# Reshaping an antibody interface with a WG repeat protein

An aspartate on one strand of the WG repeat-containing protein from Campylobacter coli lies directly against the antibody's CDR-H3 loop, where histidine and threonine residues hydrogen bond to it. Around it, the target mixes tryptophan and tyrosine rings with acidic and basic side chains.

Target sequence: MARVELDGKIGFIDKSGEFAIKPEFDYVWDFREGLARVELDGKIGFIDKSGKIIAKPEFDDISYFSEGLAKVWLNGKIGFIDKSGKIIAKPEFDKV

Starting antibody Fv: VH: QITLKESGPTLVKPTQTLTLTCSFSGFSLNNEDIAVGWIRQPPGKALEWLALIDYGDFTRHTTSLKTRLTISKDTSKNQVVLTMTNMDPVDTATYYCARLTSHDGHTHHYFDIWGQGTTVTVSS VL: ELVLTQPPSVSAAPGQKVTISCSGSSSDFASYFVSWYQQLPGTAPKLLIYDNDKRPSGIPDRFSGSKSGTSATLGITGLQTGDEADYYCGTDKGAASEYVFGGGTELTVL

Here is the predicted structure of the unmutated complex.
Amino acid sequence: MARVELDGKIGFIDKSGEFAIKPEFDYVWDFREGLARVELDGKIGFIDKSGKIIAKPEFDDISYFSEGLAKVWLNGKIGFIDKSGKIIAKPEFDKV
Amino acid sequence: QITLKESGPTLVKPTQTLTLTCSFSGFSLNNEDIAVGWIRQPPGKALEWLALIDYGDFTRHTTSLKTRLTISKDTSKNQVVLTMTNMDPVDTATYYCARLTSHDGHTHHYFDIWGQGTTVTVSS
Amino acid sequence: ELVLTQPPSVSAAPGQKVTISCSGSSSDFASYFVSWYQQLPGTAPKLLIYDNDKRPSGIPDRFSGSKSGTSATLGITGLQTGDEADYYCGTDKGAASEYVFGGGTELTVL
């Protein structure tokens, strides 16, 4: 897949030139382990390779996954999310 | 050792186009965590962010100067180029290039390594 | 739209502690990550603090950062005359946001 920009939004095209991921996001990070972080209106979420939203862009930040979990930040608090988008720990910790 | 160095003219006339080159070594624009940006500082004034470019040619420009700024890169030379059109005496400043990076998988960035700066005077 | 406000100047005697504040103009500043930069006279800025409270390698622990609600703070203890500089806070909000610097604070060591 190749990253493309259309009207200030980021998406991906396949080898045939068709959108694999429609240009809906302000930014899309590289795919790692089948998931990519995305930004929309200053919030971070993540998608799979088909463009399915696994976590809506509602967090202030999301880290890379390590051992199946990623840190999430919301309003200065830290929580954890898994690769399926399930909140494992709500964003309530000051440090982790 | 990571370094960045700015080069270009030190004197331009009003209405001319300024072109500045940032030459860097010790790193490459090769992953999503790294970008190169430009910051200026008029004499006695605060720092003002201008633009950035990442490894995948994504660019951002400060909104107030968006129509005057172009940023590009030549990865084969480890260079980033800033072009600013229609220069005015108020654009007299020291211009810095700096590396943006992130830590701990964060999506946010900060400037960890700065060039020494180049002073550009805009005068008749 | 986001404006970072710093006091124009602060001063203290050698050996004392100072703090420098950075306030955001928007209510969602609590969710931003703040960095601090030191600019010694005649030199380029240098990173002091990233991610609100972390120090790069080589920055002594007498420099500290914290963030609470709508304000970020740089703390400097054991002031030395070599700490006389301008200090800037800065932030972005992810890769798609503009980067913003505060107006800067001039530290004088008397």

That aspartate is D61. Antibody residues carry the prefix HC for the heavy chain or LC for the light chain, and unprefixed residues belong to the target. Numbering is sequential along each chain. Each round compares a variant with the parent, the best design so far. All structures and effects described here are predictions from models, and none has been checked by experiment.

## The CDR-L1, CDR-H1 and CDR-H2 contacts

Round 1 makes the change LC F33->Y, which is predicted to impair binding. In CDR-L1, the phenylalanine rests against D61 and W73, whereas tyrosine only grazes W73. HC E32 also loses its packing with D30. The added hydroxyl may keep the ring from settling in the same place.

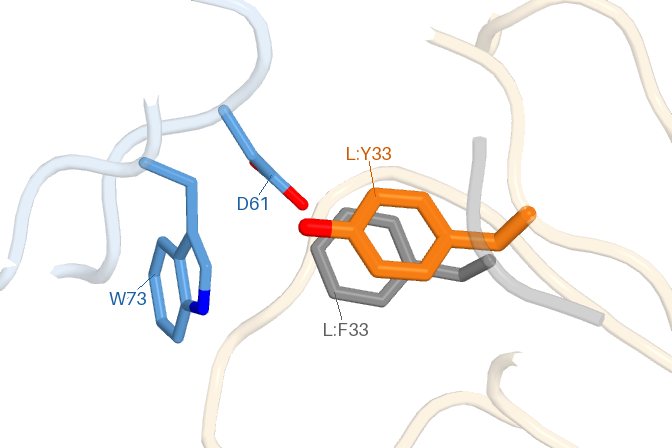
LC F33->Y beside target D61 and W73, with the old side chain in gray, the new one in orange and target residues in blue. Only one of the repeated predictions is pictured each time, with dashes for its possible hydrogen bonds; only those that persist from model to model count as bonds in the text.

In round 2, HC D33->I leaves predicted binding about the same, and the parent is retained. This CDR-H1 aspartate hydrogen bonds to Y64, which isoleucine merely brushes. That bond apparently contributes little on balance.

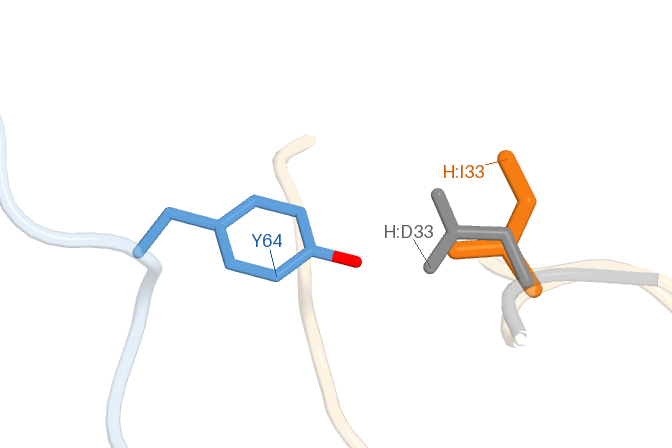
HC D33->I beside target Y64.

Round 3 combines HC E32->Y, LC S31->K and LC S97->N, and the set is predicted to impair binding. In the parent, HC E32 forms salt bridges with R32 and R37 and sits against W29, D30 and Y64. LC S31 meets D60, and LC S97 lightly touches E39. The variant cannot be placed reliably on the target. Losing the salt bridges is a plausible cause, but no single change is isolated.

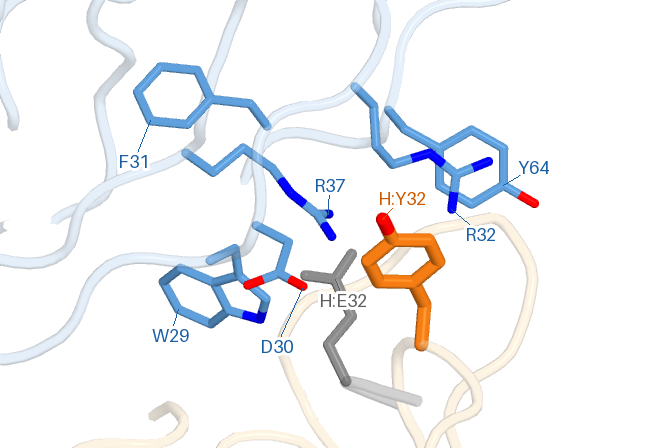
HC E32->Y among target W29, D30, R32, R37 and Y64.

HC D54->V, in round 4, is predicted to impair binding. The CDR-H2 aspartate pairs with the positive charge of R3 and hydrogen bonds to Y27. Valine can do neither and makes only glancing contact with Y27. The loss of these polar interactions may unsettle the wider interface, since the bond from HC H108 to D61 also disappears.

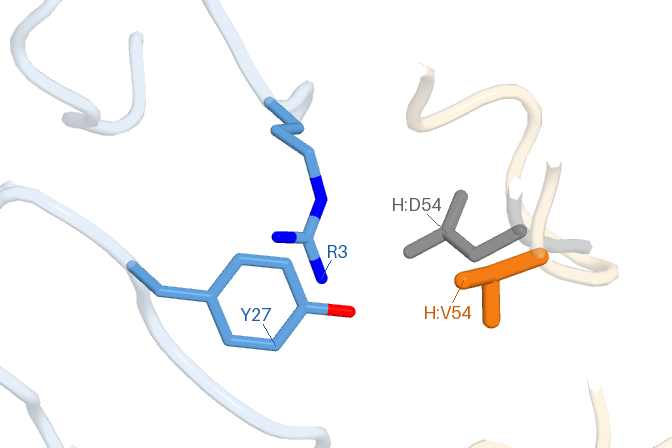
HC D54->V beside target R3 and Y27.

## CDR-H3 and the loop around D30

Round 5 tries HC D104->E, with essentially no predicted effect on binding, so the parent stays. The aspartate's salt bridge to K71 gives way to a faint contact with Y64. An exposed ion pair often gains little over separate contact with water, which could explain the tolerance.

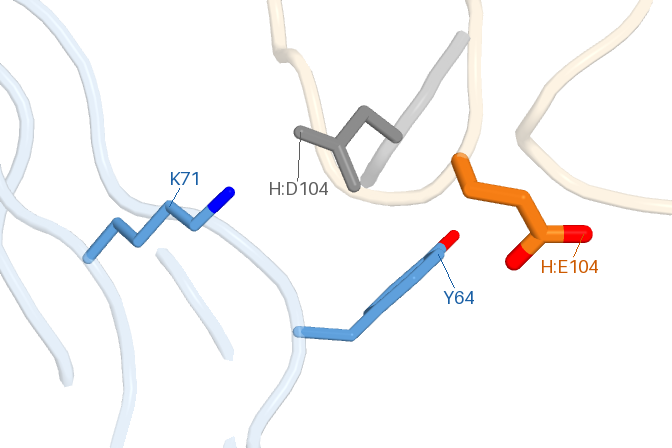
HC D104->E near target Y64 and K71.

The change in round 6, HC H108->D, is predicted to impair binding. The parent's histidine hydrogen bonds to D61. No dependable arrangement emerges for the variant, but placing a carboxylate next to another suggests charge repulsion.

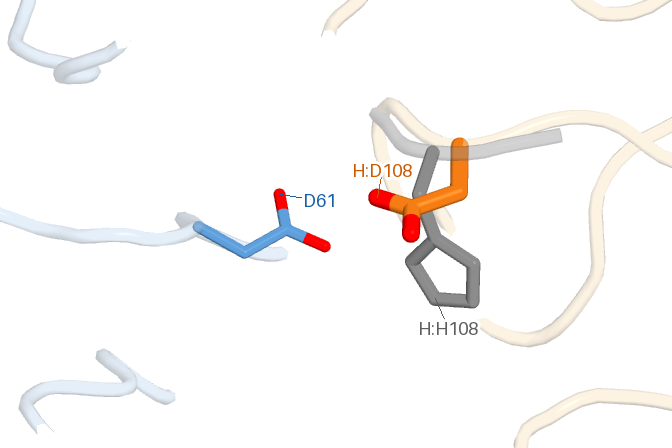
HC H108->D beside target D61.

Round 7 brings together HC E32->D, HC G56->Q and HC D104->E, which are jointly predicted to improve binding. The shorter HC D32 keeps the salt bridge to R32, the packing with W29 and D30, and the bond to the D30 backbone, but gives up R37 and Y64. HC Q56 hydrogen bonds to D30, where glycine only skimmed R3. HC E104 loses the K71 salt bridge and just reaches S63.

Because HC D104->E is neutral alone, the gain may come from the other changes, although their contributions cannot be separated. All three pass into the new parent.

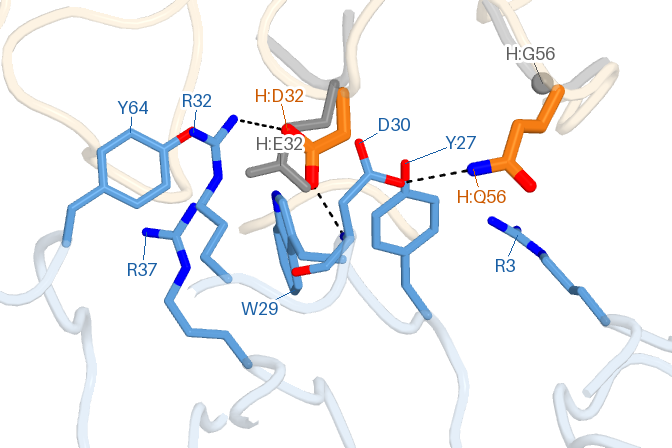
HC E32->D and HC G56->Q among target R3, Y27, W29, D30, R32, R37 and Y64.

In round 8, HC G105->D, LC K93->D and LC Y99->L together are predicted to impair binding severely. In the parent, the HC G105 backbone hydrogen bonds to R37, LC K93 lies against G42, and LC Y99 has no lasting target contact. The variant's position is uncertain. Crowding at the glycine site or extra negative charge near D60 and D61 could each contribute.

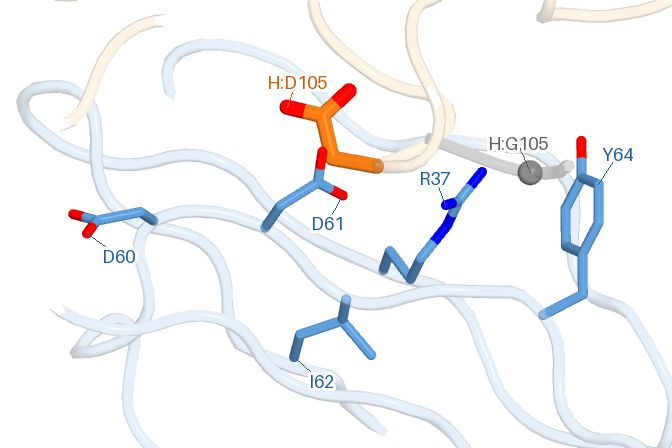
HC G105->D laid onto the parent's pose, near target R37, D60, D61, I62 and Y64.

## The light chain beside G42 and W73

Round 9 tests LC K93->T and is predicted to impair binding. The CDR-L3 lysine touches G42 despite the like charge of nearby K43, while threonine makes no persistent contact. Bonds from HC H106 to D61 and from LC A96 to E39 vanish, although others form with Y64 and K71. The lysine's reach seems to be worth more than relief from repulsion.

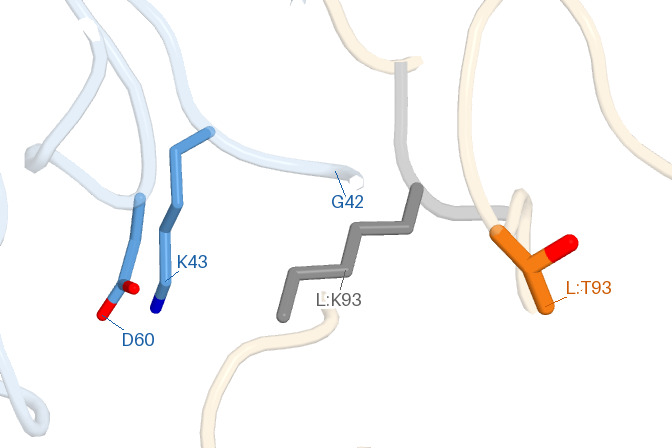
LC K93->T near target G42, K43 and D60.

With LC F33->P in round 10, the prediction is impaired binding. The phenylalanine lies against W73, but proline has no steady hold on the target. HC H106 also stops packing against D61, though LC S31 gains a bond to D60. Together with round 1, this suggests that the site suits a plain phenyl ring.

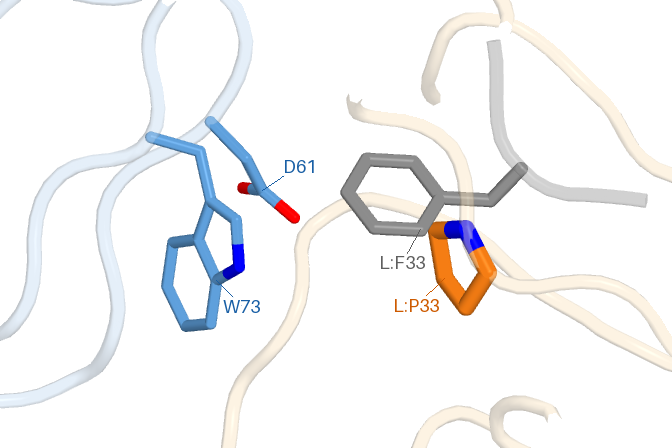
LC F33->P beside target D61 and W73.

## The aromatic patch at Y27 and W29

Round 11 introduces HC D54->Y, which leaves predicted binding roughly unchanged and is not kept. Tyrosine gives up the hydrogen bond to Y27 and scarcely touches that ring. Unlike in round 4, the parent's aspartate has no salt bridge with R3, so there may be less to lose by replacing it.

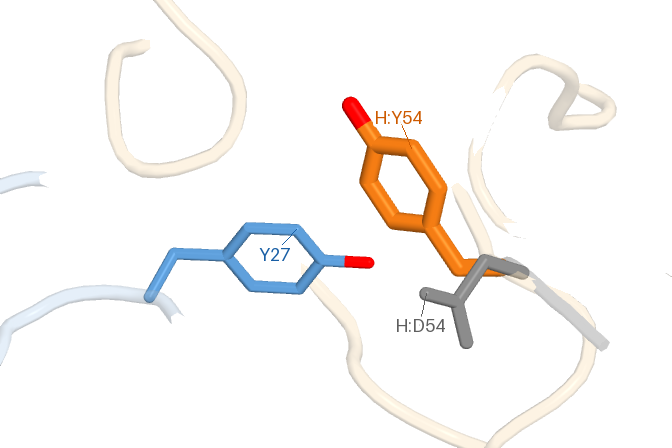
HC D54->Y beside target Y27.

HC T107->L, in round 12, is predicted to impair binding sharply. The threonine nestles among W29, R37, I44 and D61, and its hydroxyl bonds to D61. Leucine keeps the backbone bond to D61 but has no hydroxyl, and its packing shifts to W29, E39 and I44. HC D32 and HC Q56 also lose their bonds to D30. The site appears to need a small polar side chain, with extra bulk disturbing neighboring loops.

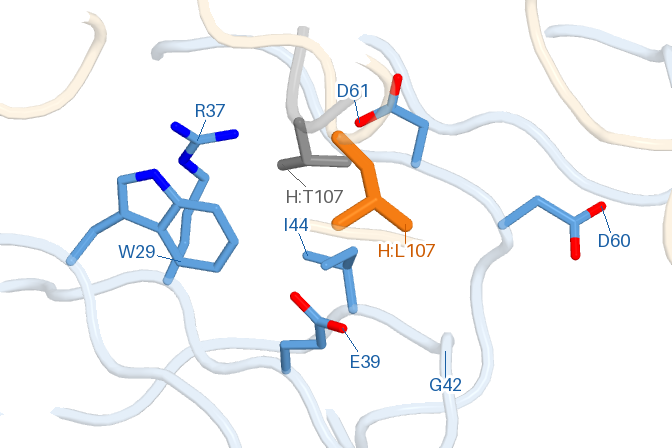
HC T107->L among target W29, R37, E39, I44 and D61.

For round 13, HC F58->D is predicted to impair binding greatly. The CDR-H2 phenylalanine lies against Y27, and the variant has no reliable placement. Aspartate would remove that nonpolar contact and bring a negative charge toward D26, either of which could be costly.

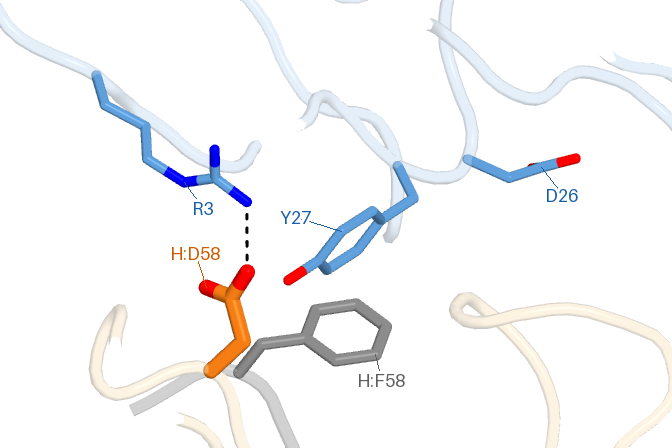
HC F58->D near target R3, D26 and Y27.

Round 14 makes the change LC A95->Y, which is predicted to improve binding. Both residues contact Y27 and W29 from CDR-L3 and bond to E39 through the backbone. Since the partners stay the same, the larger ring probably covers the aromatic patch more fully. Elsewhere, HC D32 gains a bond to Y64 while HC H106 loses its bond to D61. This variant becomes the parent.

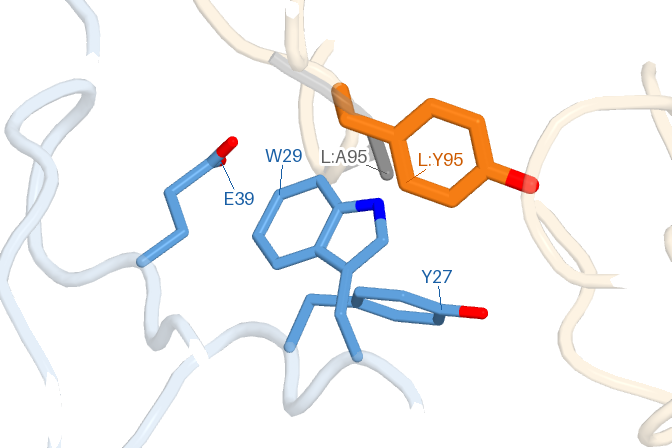
LC A95->Y beside target Y27, W29 and E39.

## Polar contacts at Y27 and D61

In round 15, the combination of HC Q56->S, HC G105->D and HC H108->S is predicted to impair binding severely. In this parent, HC Q56 hydrogen bonds to R3 and Y27, the HC G105 backbone to R37, and HC H108 to D61. The variant's contacts cannot be assigned with confidence. HC G105->D also appears in round 8, which makes it a suspect, but neither round tests it alone.

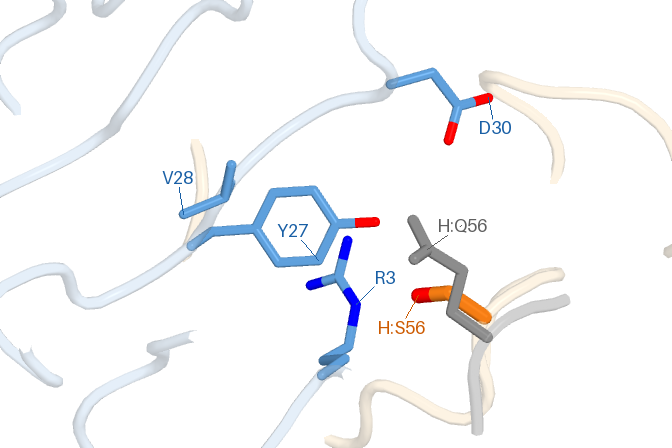
HC Q56->S laid onto the parent's pose, near target R3, Y27, V28 and D30.

Round 16 repeats HC H108->D on the current parent, and again it is predicted to impair binding. This time the model shows the new aspartate close to D61, with like charges facing each other in place of a hydrogen bond. That supports the repulsion inferred in round 6.

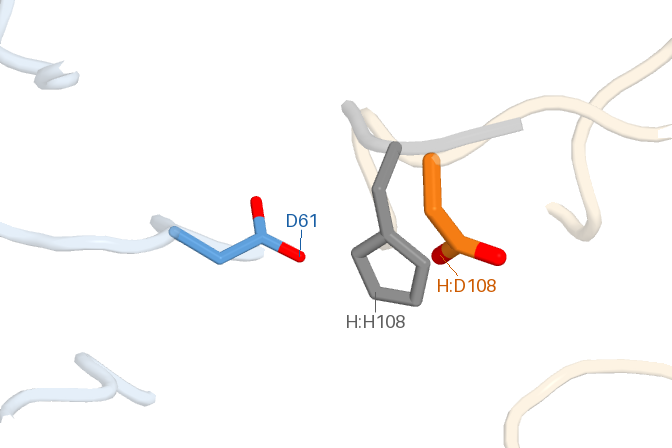
HC H108->D next to target D61.

HC D54->E, in round 17, is predicted to improve binding. Glutamate keeps the hydrogen bond to Y27 and adds packing against it, where valine and tyrosine hardly made contact. Its extra methylene may let the same acidic group fit more closely. Elsewhere, HC H106 regains its bond to D61 and HC H108 adds a backbone bond there, while bonds from HC D32 to Y64 and HC Q56 to R3 are lost. The change is carried forward.

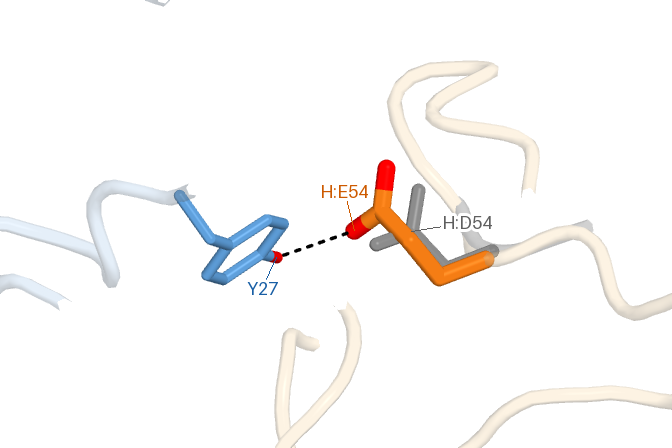
HC D54->E beside target Y27.

Round 18 combines HC T107->H, LC S31->A and LC A96->N, a set predicted to impair binding drastically. In the parent, HC T107 bonds to D61, LC S31 touches D60, and LC A96 fits against D26 and E39. The variant finds no convincing placement. A bulky histidine at the threonine site would echo round 12, although the light chain changes may also matter.

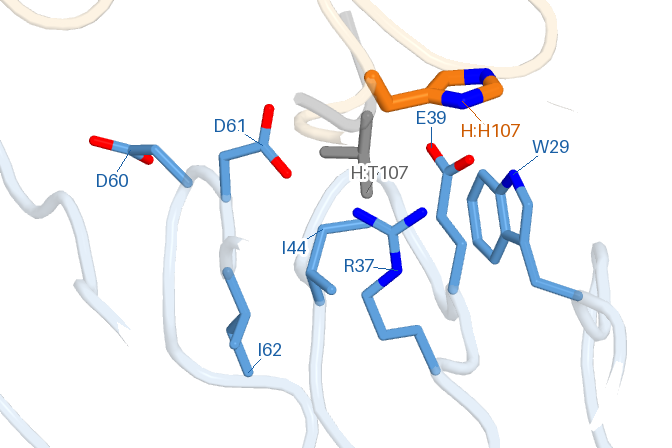
HC T107->H among target W29, R37, E39, I44 and D61.

## The interface as a whole

The best design comes from round 17 and is predicted to bind far better than the starting antibody. It carries HC E32->D, HC D54->E, HC G56->Q, HC D104->E and LC A95->Y, and its interface is modelled with confidence.

Final sequence: VH: QITLKESGPTLVKPTQTLTLTCSFSGFSLNNDDIAVGWIRQPPGKALEWLALIEYQDFTRHTTSLKTRLTISKDTSKNQVVLTMTNMDPVDTATYYCARLTSHEGHTHHYFDIWGQGTTVTVSS VL: ELVLTQPPSVSAAPGQKVTISCSGSSSDFASYFVSWYQQLPGTAPKLLIYDNDKRPSGIPDRFSGSKSGTSATLGITGLQTGDEADYYCGTDKGYASEYVFGGGTELTVL

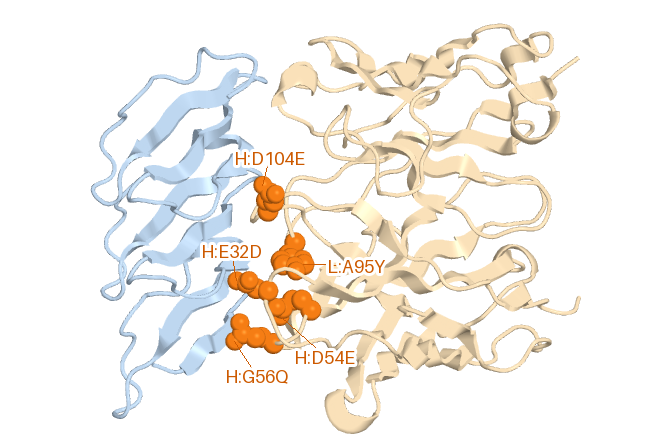
The final complex, with the target in pale blue, the antibody in pale orange and side chains that differ from the start as orange spheres.

The predictions favor a binder that surrounds D61 with hydrogen bond donors, supplied here by HC H106, HC T107 and HC H108. A small hydroxyl-bearing side chain suits HC position 107, between W29, R37 and I44. Glycine is the cautious choice at HC position 105, whose backbone meets R37, though the evidence comes only from combined changes.

The target's rings favor aromatic partners: phenylalanine at HC position 58 against Y27 and I10, tyrosine at LC position 95 against Y27 and W29, and phenylalanine at LC position 33 against W73. Around them, the models prefer glutamate at HC position 54 for Y27 and a long lysine at LC position 93, which pairs with D60 in the final complex. HC D32, facing R32, and HC Q56, facing D30, are favored as part of a set. HC positions 33 and 104 appear more forgiving.

The predictions argue against an acid facing D61, extra bulk at HC position 107, an acid in place of HC F58, and tyrosine or proline in place of LC F33. They favor keeping the close polar fit of CDR-H3 while extending contact across Y27 and W29.